Client: An isoleucine on a helix of this Staphylococcus GrpB family protein meets all three CDR loops of my nanobody. How does the binder fit around it?

The target sequence is: MEIEVQLYQKQWPILFEIEKSNIKAILSEEVIKIHHIGSTAVENLKAKPIIDMLVVVNKIEKIDDYNEVLMSLGYTSLGENGITGRRFFIKGENPRTHHIHIFQQDKIYEITRHIAVRDYLRKFEKIAREYEQLKEQLAQHFPDDRQNYCDGKEPFMKKLEQDALTWYLN

The starting nanobody is: EVQLVESGGGLVQPGGSLTLSCAASGFTFRLYVMAWYRQAPGKKRELVAAITLDGRGLYMDSVKGRFTISRDNAKNSVYLQMNSLRAEDTAVYYCARIPLVSLLPDSWGQGTLVTVSS

Modelled complex:
Amino acid sequence: MEIEVQLYQKQWPILFEIEKSNIKAILSEEVIKIHHIGSTAVENLKAKPIIDMLVVVNKIEKIDDYNEVLMSLGYTSLGENGITGRRFFIKGENPRTHHIHIFQQDKIYEITRHIAVRDYLRKFEKIAREYEQLKEQLAQHFPDDRQNYCDGKEPFMKKLEQDALTWYLN
Amino acid sequence: EVQLVESGGGLVQPGGSLTLSCAASGFTFRLYVMAWYRQAPGKKRELVAAITLDGRGLYMDSVKGRFTISRDNAKNSVYLQMNSLRAEDTAVYYCARIPLVSLLPDSWGQGTLVTVSS
């Protein structure tokens, strides 16, 4: 699978809204809020064309009852996938199209850090360009190596998250 | 057999209005997202508007406030009301069916030409 960083696509917000409606219809009263997160939520930021969605729910353990129905929308459940209290779903194999991060509403830190990073990148264009340039360089250097691409981003992402949280919570 | 048949295109002056229609058959219409795309000469086909299963319209910024998408599940039809037309709206308009499992169009109509010219 090739890693491709693309120019911002004006339809990404619409693709998010379509899938938000689908997820709300399935999870119904469990859903409190659905946020568009990640790089595709930042206007004019180059990104992999993956719609990242943050879904805030009442009771996370009830989400396990919806795995079969989410599969009918094309999702694969990856469980917590490294973050305790998350349910993580992916859609699309080639190409990947969506990621869903589901958290119970009391997971304040996890919810806040995703939103803070998005809002920080929206606010500070210079930092968004630095992130964009890093992603482009990594995609050029590791076009078929997802792990090295992700590893190369990680130091920047850790600092970005800390800066975003400091800004957001101040 | 899935069929999508557009109609309602034509020549209109700037500032004018048109209503496009798409008649659908061969599938359970109410279970699909429907959309209008357009393709201007020499350009890529682009999304214009989409409508969810429950009738919520979603619009690209270039047409928001001027275009309205709607659906009639009893008639298996989707519509695009186009108001305040501009020269840059000149294109072939395509009706598309979008399955929930992929969110990528899997069926297209033949298109209907809209020309906005004095």
């Amino acid at each position: 699978m090739e890693i491709e960083v693309q120019l911002y696509q004006k339809q990404w917000p619409i693709l998010f809204e379509i899938e938000k409606s689908n997820i709300k219809a399935i999870l119904s009263e469990e859903v409190i809020k659905i946020h568009h997160i990640g790089s595709t939520a930042v206007e004019n930021l180059k990104a992999k064309p993956i719609i990242d969605m943050l879904v805030v729910v009442n009771k996370i353990e009830k989400i396990d009852d919806y795995n079969e129905v989410l599969m009918s929308l094309g999702y694969t459940s990856l469980g917590e996938n490294g973050i305790t209290g998350r349910r993580f779903f992916i859609k699309g194999e080639n190409p990947r199209t969506h990621h869903i991060h589901i958290f119970q509403q009391d997971k304040i830190y996890e919810i806040t850090r995703h939103i803070a990073v998005r809002d920080y990148l929206r606010k500070f264009e210079k930092i968004a360009r630095e992130y964009e340039q890093l992603k482009e360089q990594l995609a050029q250097h590791f076009p078929d190596d997802r792990q090295n691409y992700c590893d190369g981003k990680e130091p920047f992402m850790k600092k970005l998250e800390q800066d975003a949280l400091t800004w957001y919570l101040n | 057999e899935v069929q999508l048949v557009e109609s309602g295109g034509g020549l209109v002056q700037p500032g004018g209005s048109l209503t496009l229609s798409c008649a659908a058959s061969g599938f359970t219409f109410r279970l699909y997202v429907m959309a209008w795309y357009r393709q201007a000469p020499g350009k890529k086909r682009e999304l214009v508007a989409a409508i969810t299963l429950d009738g919520r319209g979603l619009y690209m910024d270039s047409v928001k406030g001027r275009f309205t998408i709607s659906r009639d599940n009893a008639k298996n039809s989707v519509y695009l009301q186009m108001n305040s037309l501009r020269a840059e709206d000149t294109a072939v308009y395509y009706c598309a069916r979008i399955p929930l499992v992929s969110l990528l169009p899997d069926s297209w109509g033949q298109g209907t030409l809209v020309t906005v010219s004095s």

Consultant: That is target I18, touched by binder V33 in CDR1, L58 in CDR2 and L103 in CDR3. Nearby, binder L47 and L58 cover target I14, and binder R56 forms a salt bridge with target E17. Binder L100 and V101 rest against target L73. Numbering runs sequentially along each chain, without an antibody scheme. Every structure and binding verdict here is computed, not measured.

Client: Is the first step, V33T+L100R, expected to enhance or reduce affinity?

Consultant: It is expected to enhance it, so this variant becomes the template, the best design so far and the base for further mutations. Binder T33 keeps valine's contact with target I18 while adding a hydroxyl. R100 gives up leucine's packing against target L73 but retains the backbone hydrogen bond to K91. Binder T52 now meets target S21, and binder L103 shifts from target E19 to L15. Neither mutation can be credited alone.

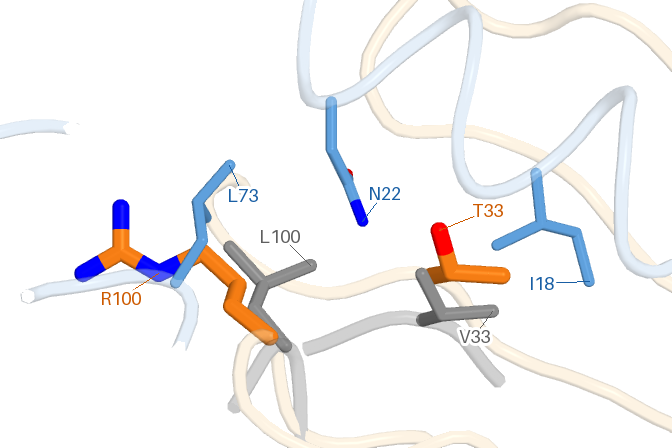
V33T+L100R near target I18, N22 and L73, with old side chains gray, new ones orange and target residues blue. Each close-up shows one of several predicted models, with close polar atoms joined by dashes; some don't hold up in repeat predictions, and the text doesn't count them.

Client: What is the impact of D54I+Y59D on binding strength?

Consultant: Predicted strength drops sharply, and the template stays. In CDR2, D54 only grazes target S21, as Y59 does target I14, and the variant has no reliable pose. Swapping an acid for a hydrocarbon and an aromatic ring for an acid might disturb the loop, but such faint contacts do not explain the loss.

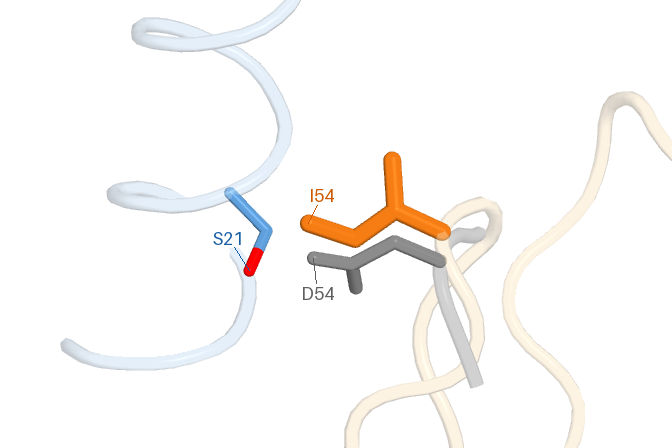
Binder D54I beside target S21.

Client: How does A50T+I98Y compare with the template?

Consultant: It probably underperforms by a wide margin. Binder A50 in CDR2 and I98 in CDR3 both lie just within reach of target I18. Each replacement is larger, so crowding near that isoleucine is plausible, though there is no trustworthy bound structure to confirm it.

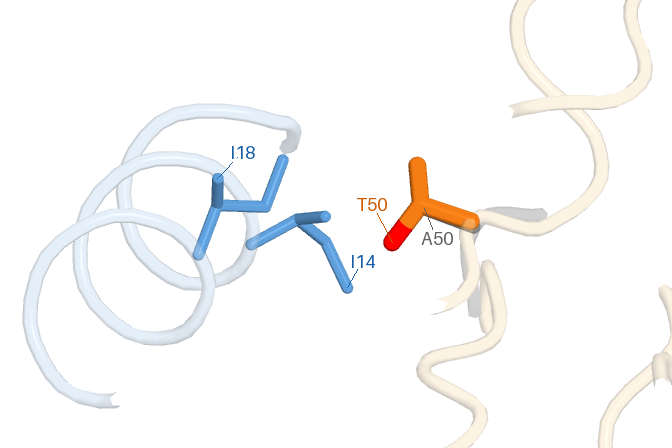
Binder A50T with target I14 and I18.

Client: Does D54E+Y59W improve recognition of the target?

Consultant: No, predicted recognition is about the same, and the template is kept. The longer binder E54 makes a hydrogen bond to target S21, while W59 skims target I14 much as tyrosine does. Keeping an acid and an aromatic here appears tolerable. The new bond may do little more than replace one to water.

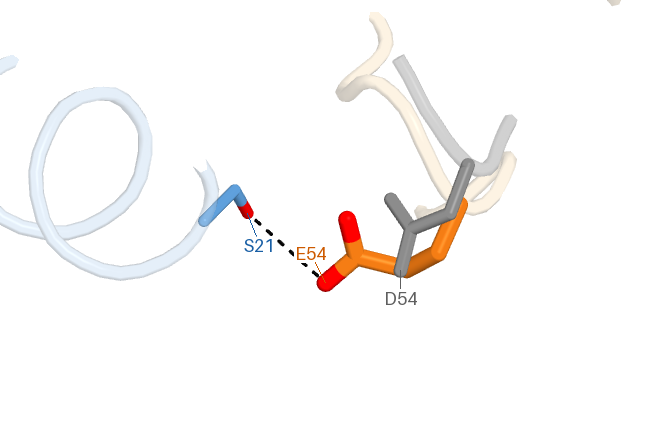
Binder D54E beside target S21.

Client: Does A50I+L58W make the association less stable?

Consultant: Yes, the modelled association is far less stable, with no convincing placement of the binder. In the template, L58 lies against target I14 and E17, and A50 sits at the edge of target I18. Enlarging both CDR2 side chains probably puts more bulk against this helix than it can accommodate.

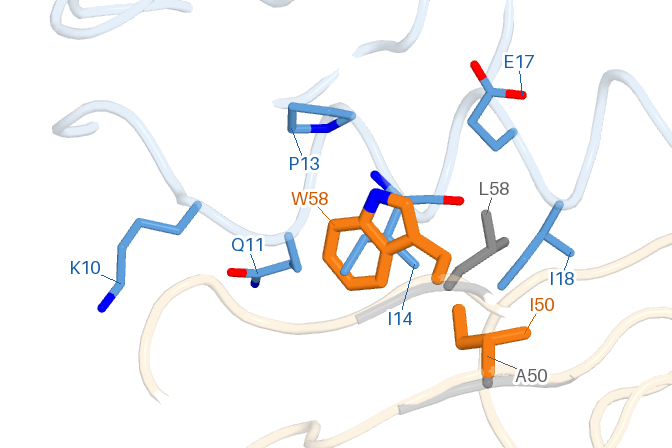
A50I+L58W laid onto the template's pose, with target residues including I14, E17 and I18.

Client: Should R56K+L58P raise or lower affinity?

Consultant: It is expected to lower it. Binder R56 loses its salt bridge to target E17, and the replacement lysine sits near target K24, where like charges may repel. P58 still contacts target I14 and E17, although proline could strain the backbone. Binder T52 gains contact with target I18, while binder M60 leaves target Q11. In this pair, preserving the positive charge does not preserve the salt bridge.

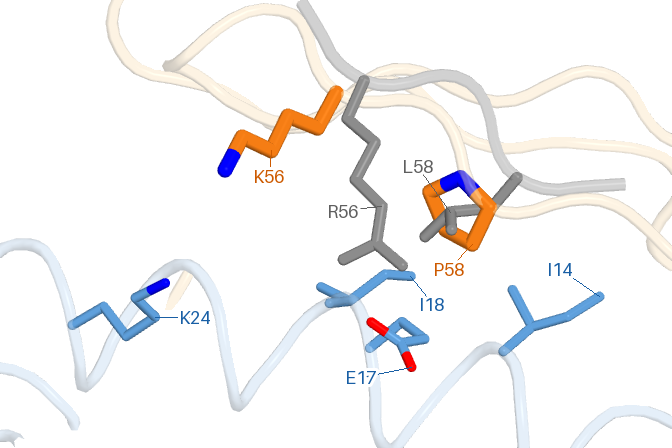
R56K+L58P with target I14, E17, I18 and K24.

Client: What does L58P+V101S do to binding strength?

Consultant: Computed strength falls steeply, and no dependable pose emerges. The template sets L58 against target I14 and E17, and V101 against target L73 and G74. Serine offers that second patch less nonpolar surface. This may be why the pair fares worse than the previous proline variant, but neither step isolates a mutation.

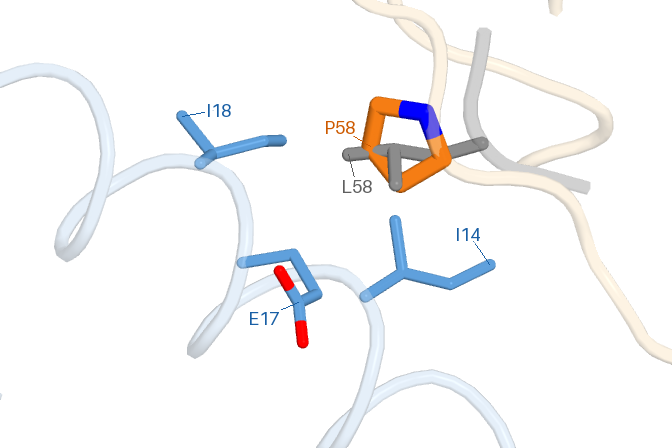
Binder L58P with target I14, E17 and I18.

Client: How does A50L alone measure up to the template?

Consultant: It probably falls far short. Binder A50 scarcely reaches target I18, yet with leucine there the complex cannot be modelled with confidence. A light contact need not mean spare room: the space beside the helix may be too tight for a branched side chain.

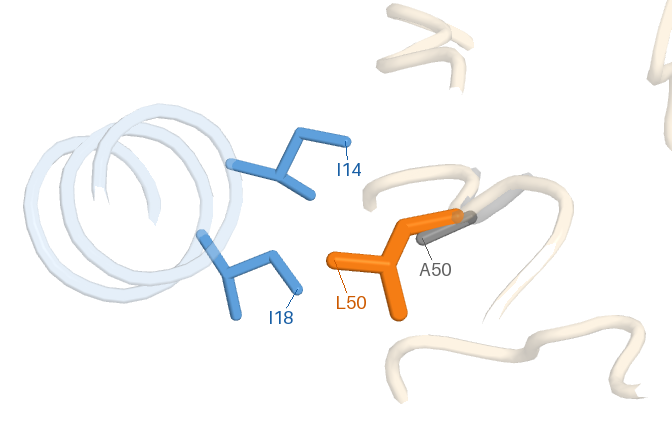
A50L laid onto the template's pose, beside target I14 and I18.

Client: Does L53I confer better recognition?

Consultant: Yes, predicted recognition improves, and L53I joins the template. This CDR2 leucine brushes target S21 and N22, and isoleucine also reaches A25, still lightly. Meanwhile binder R56 gains hydrogen bonds to target S21 and the backbone of E17. Moving the side chain's branch closer to the backbone may seat the loop better, so the benefit could be indirect.

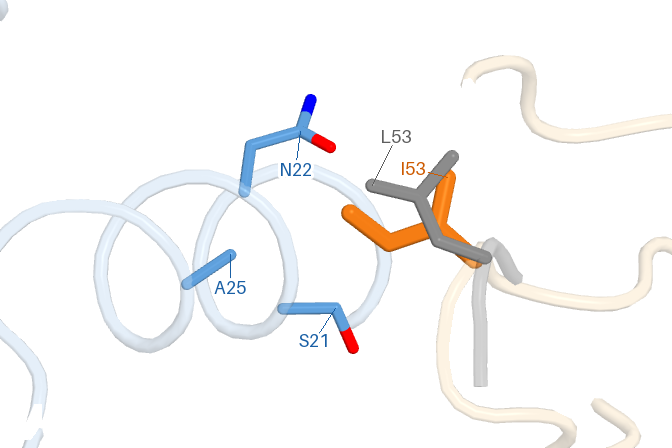
Binder L53I with target S21, N22 and A25.

Client: Does T33S+P99N destabilize the association?

Consultant: No, it is predicted to become much more stable, and both mutations enter the template. The smaller S33 still lies against target I18, while CDR3 position 99 has no persistent target contact before or after. Elsewhere, framework D61 gains a salt bridge with target K10, and binder V101 a backbone hydrogen bond to target K91.

There are apparent costs too. Binder D54 and R56 lose their hydrogen bonds to target S21, and R56 loses its bond to the E17 backbone and approaches the positive target K20. Removing proline's constraint, trimming position 33, or both may let the binder settle differently.

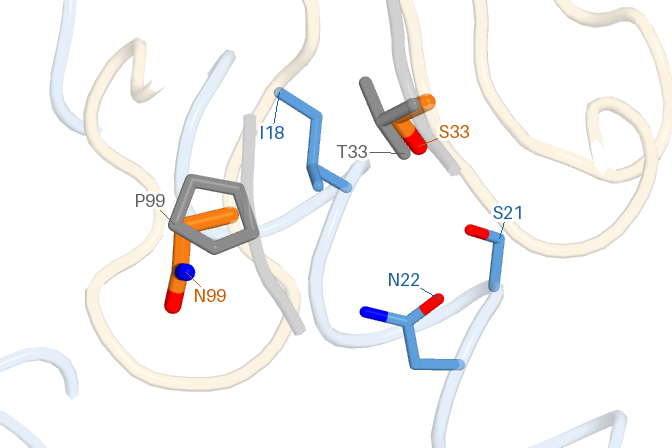
T33S+P99N with target I18, S21 and N22.

Client: Is L58K+L103W likely to enhance affinity or reduce it?

Consultant: A large reduction is expected, with no credible bound arrangement. Binder L58 covers target I14 and E17, and binder L103 fits against target E19 and H98. Lysine might seem suited to E17, but it also brings charge beside the nonpolar I14, while tryptophan may overfill the other site. Either could be responsible.

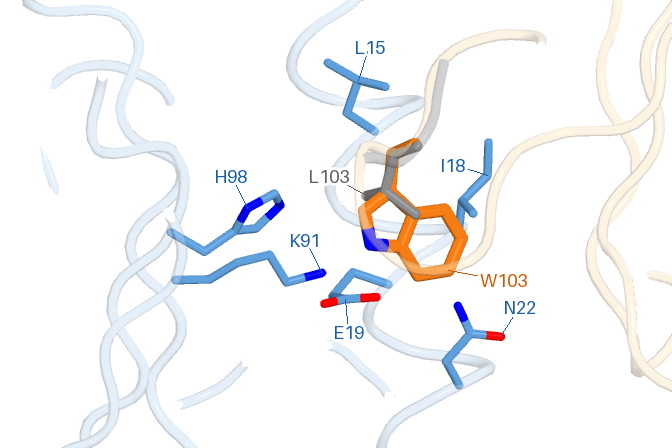
L103W laid onto the template's pose, with target L15, I18, E19, N22, K91 and H98.

Client: How does R100S affect binding strength?

Consultant: Predicted strength decreases, so arginine stays. In the current template, binder R100 does lean on target L73. Serine makes only glancing contact with target E19, N22, L73 and K91, and binder S33 loses its packing against I18. Arginine's long hydrocarbon stem may therefore matter here, quite apart from its charge.

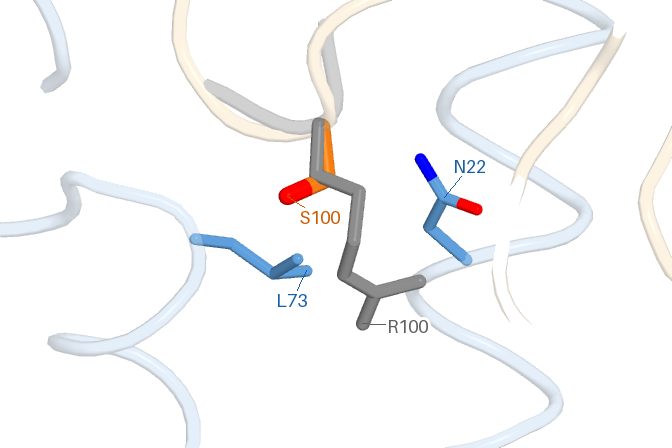
Binder R100S with target N22 and L73.

Client: How does S33L+V101W fare against the template?

Consultant: It probably does much worse. Binder S33 sits against target I18, while V101 touches target L73 and hydrogen-bonds through the backbone to K91. The variant's pose is unresolved, but both mutations add bulk where the surfaces already meet, which could hold them apart.

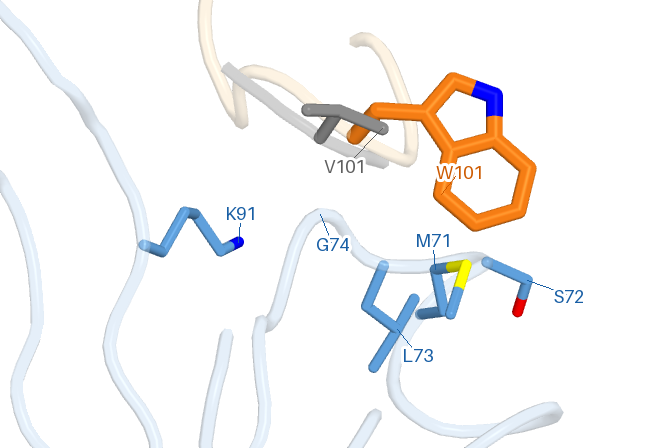
V101W laid onto the template's pose, with target M71, S72, L73, G74 and K91.

Client: Does I53W+V101W help the binder recognize its target?

Consultant: No, modelled recognition worsens greatly, and the binder's placement is uncertain. Template I53 now rests on target S21, and V101 on target L73. Tryptophan at 101 is common to this step and the previous one, which makes it a suspect, although each time another enlarged side chain accompanies it.

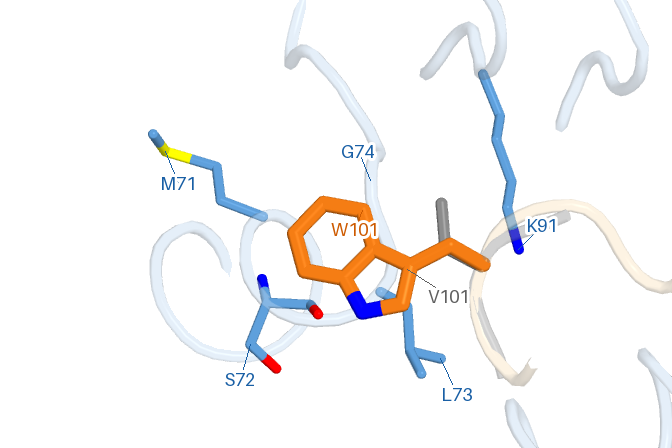
Binder V101W with target M71, S72, L73, G74 and K91.

Client: Is the association less stable with A50M?

Consultant: Yes, it is computed to be less stable, so alanine remains. Methionine turns alanine's marginal contacts with target I14 and I18 into full packing. Binder L58 also reaches I18, and binder R56 moves clear of target K20. These changes look favorable and do not explain the decline. Perhaps flexible methionine squeezes in more easily than leucine, but still under strain.

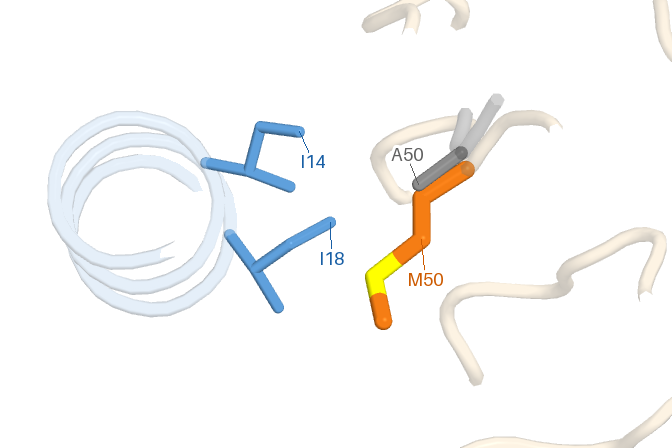
Binder A50M with target I14 and I18.

Client: Would T52I+V101A be affinity-enhancing or affinity-reducing?

Consultant: It is expected to be strongly reducing, and it yields no reliable complex. Binder T52 contacts target S21, and isoleucine removes its hydroxyl beside that polar residue. Alanine at 101 could in principle keep the backbone bond to target K91, but has less side chain to lay against L73. The two effects cannot be separated.

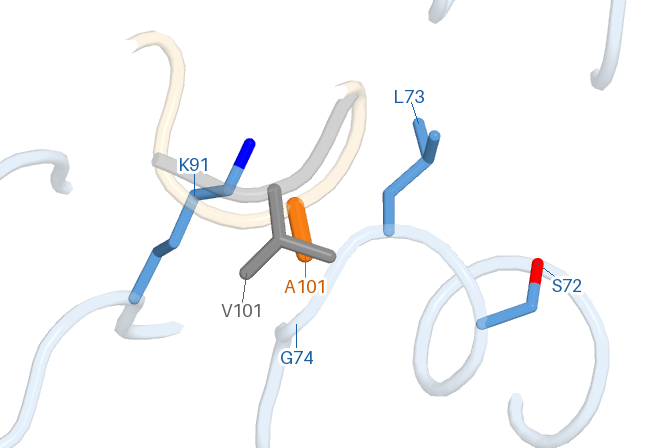
Binder V101A with target S72, L73, G74 and K91.

Client: Which design ranks highest overall?

Consultant: The one carrying V33S+L53I+P99N+L100R. It is predicted to bind far better than the start, and its interface is modelled with confidence.

Its sequence is: EVQLVESGGGLVQPGGSLTLSCAASGFTFRLYSMAWYRQAPGKKRELVAAITIDGRGLYMDSVKGRFTISRDNAKNSVYLQMNSLRAEDTAVYYCARINRVSLLPDSWGQGTLVTVSS

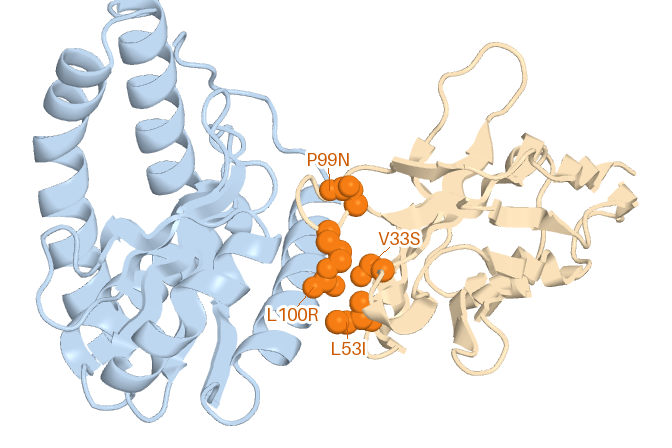
The whole final complex, with the target pale blue, the binder pale orange and side chains that differ from the start as orange spheres.

Client: What does this target want from a binder?

Consultant: The predictions favor a close, uncrowded fit along the target helix. Nonpolar binder L47, L58 and M60 cover target I14, a small S33 meets I18, and the beta-branched T52 and I53 lie against S21. Opposite charges complete this face, with binder R56 pairing with target E17 and binder D61 with target K10.

In CDR3, they favor the long R100 and compact V101 against target L73, a backbone hydrogen bond to K91, and binder L103 against target E19 and H98. Binder N99 is supported only together with S33.

They argue most directly against enlarging binder A50 or shortening R100 to serine. From paired mutations, they also caution against replacing L58 or V101 and against adding bulk at 33, 53 or 103. Near target I18, extra contact alone does not ensure better predicted binding.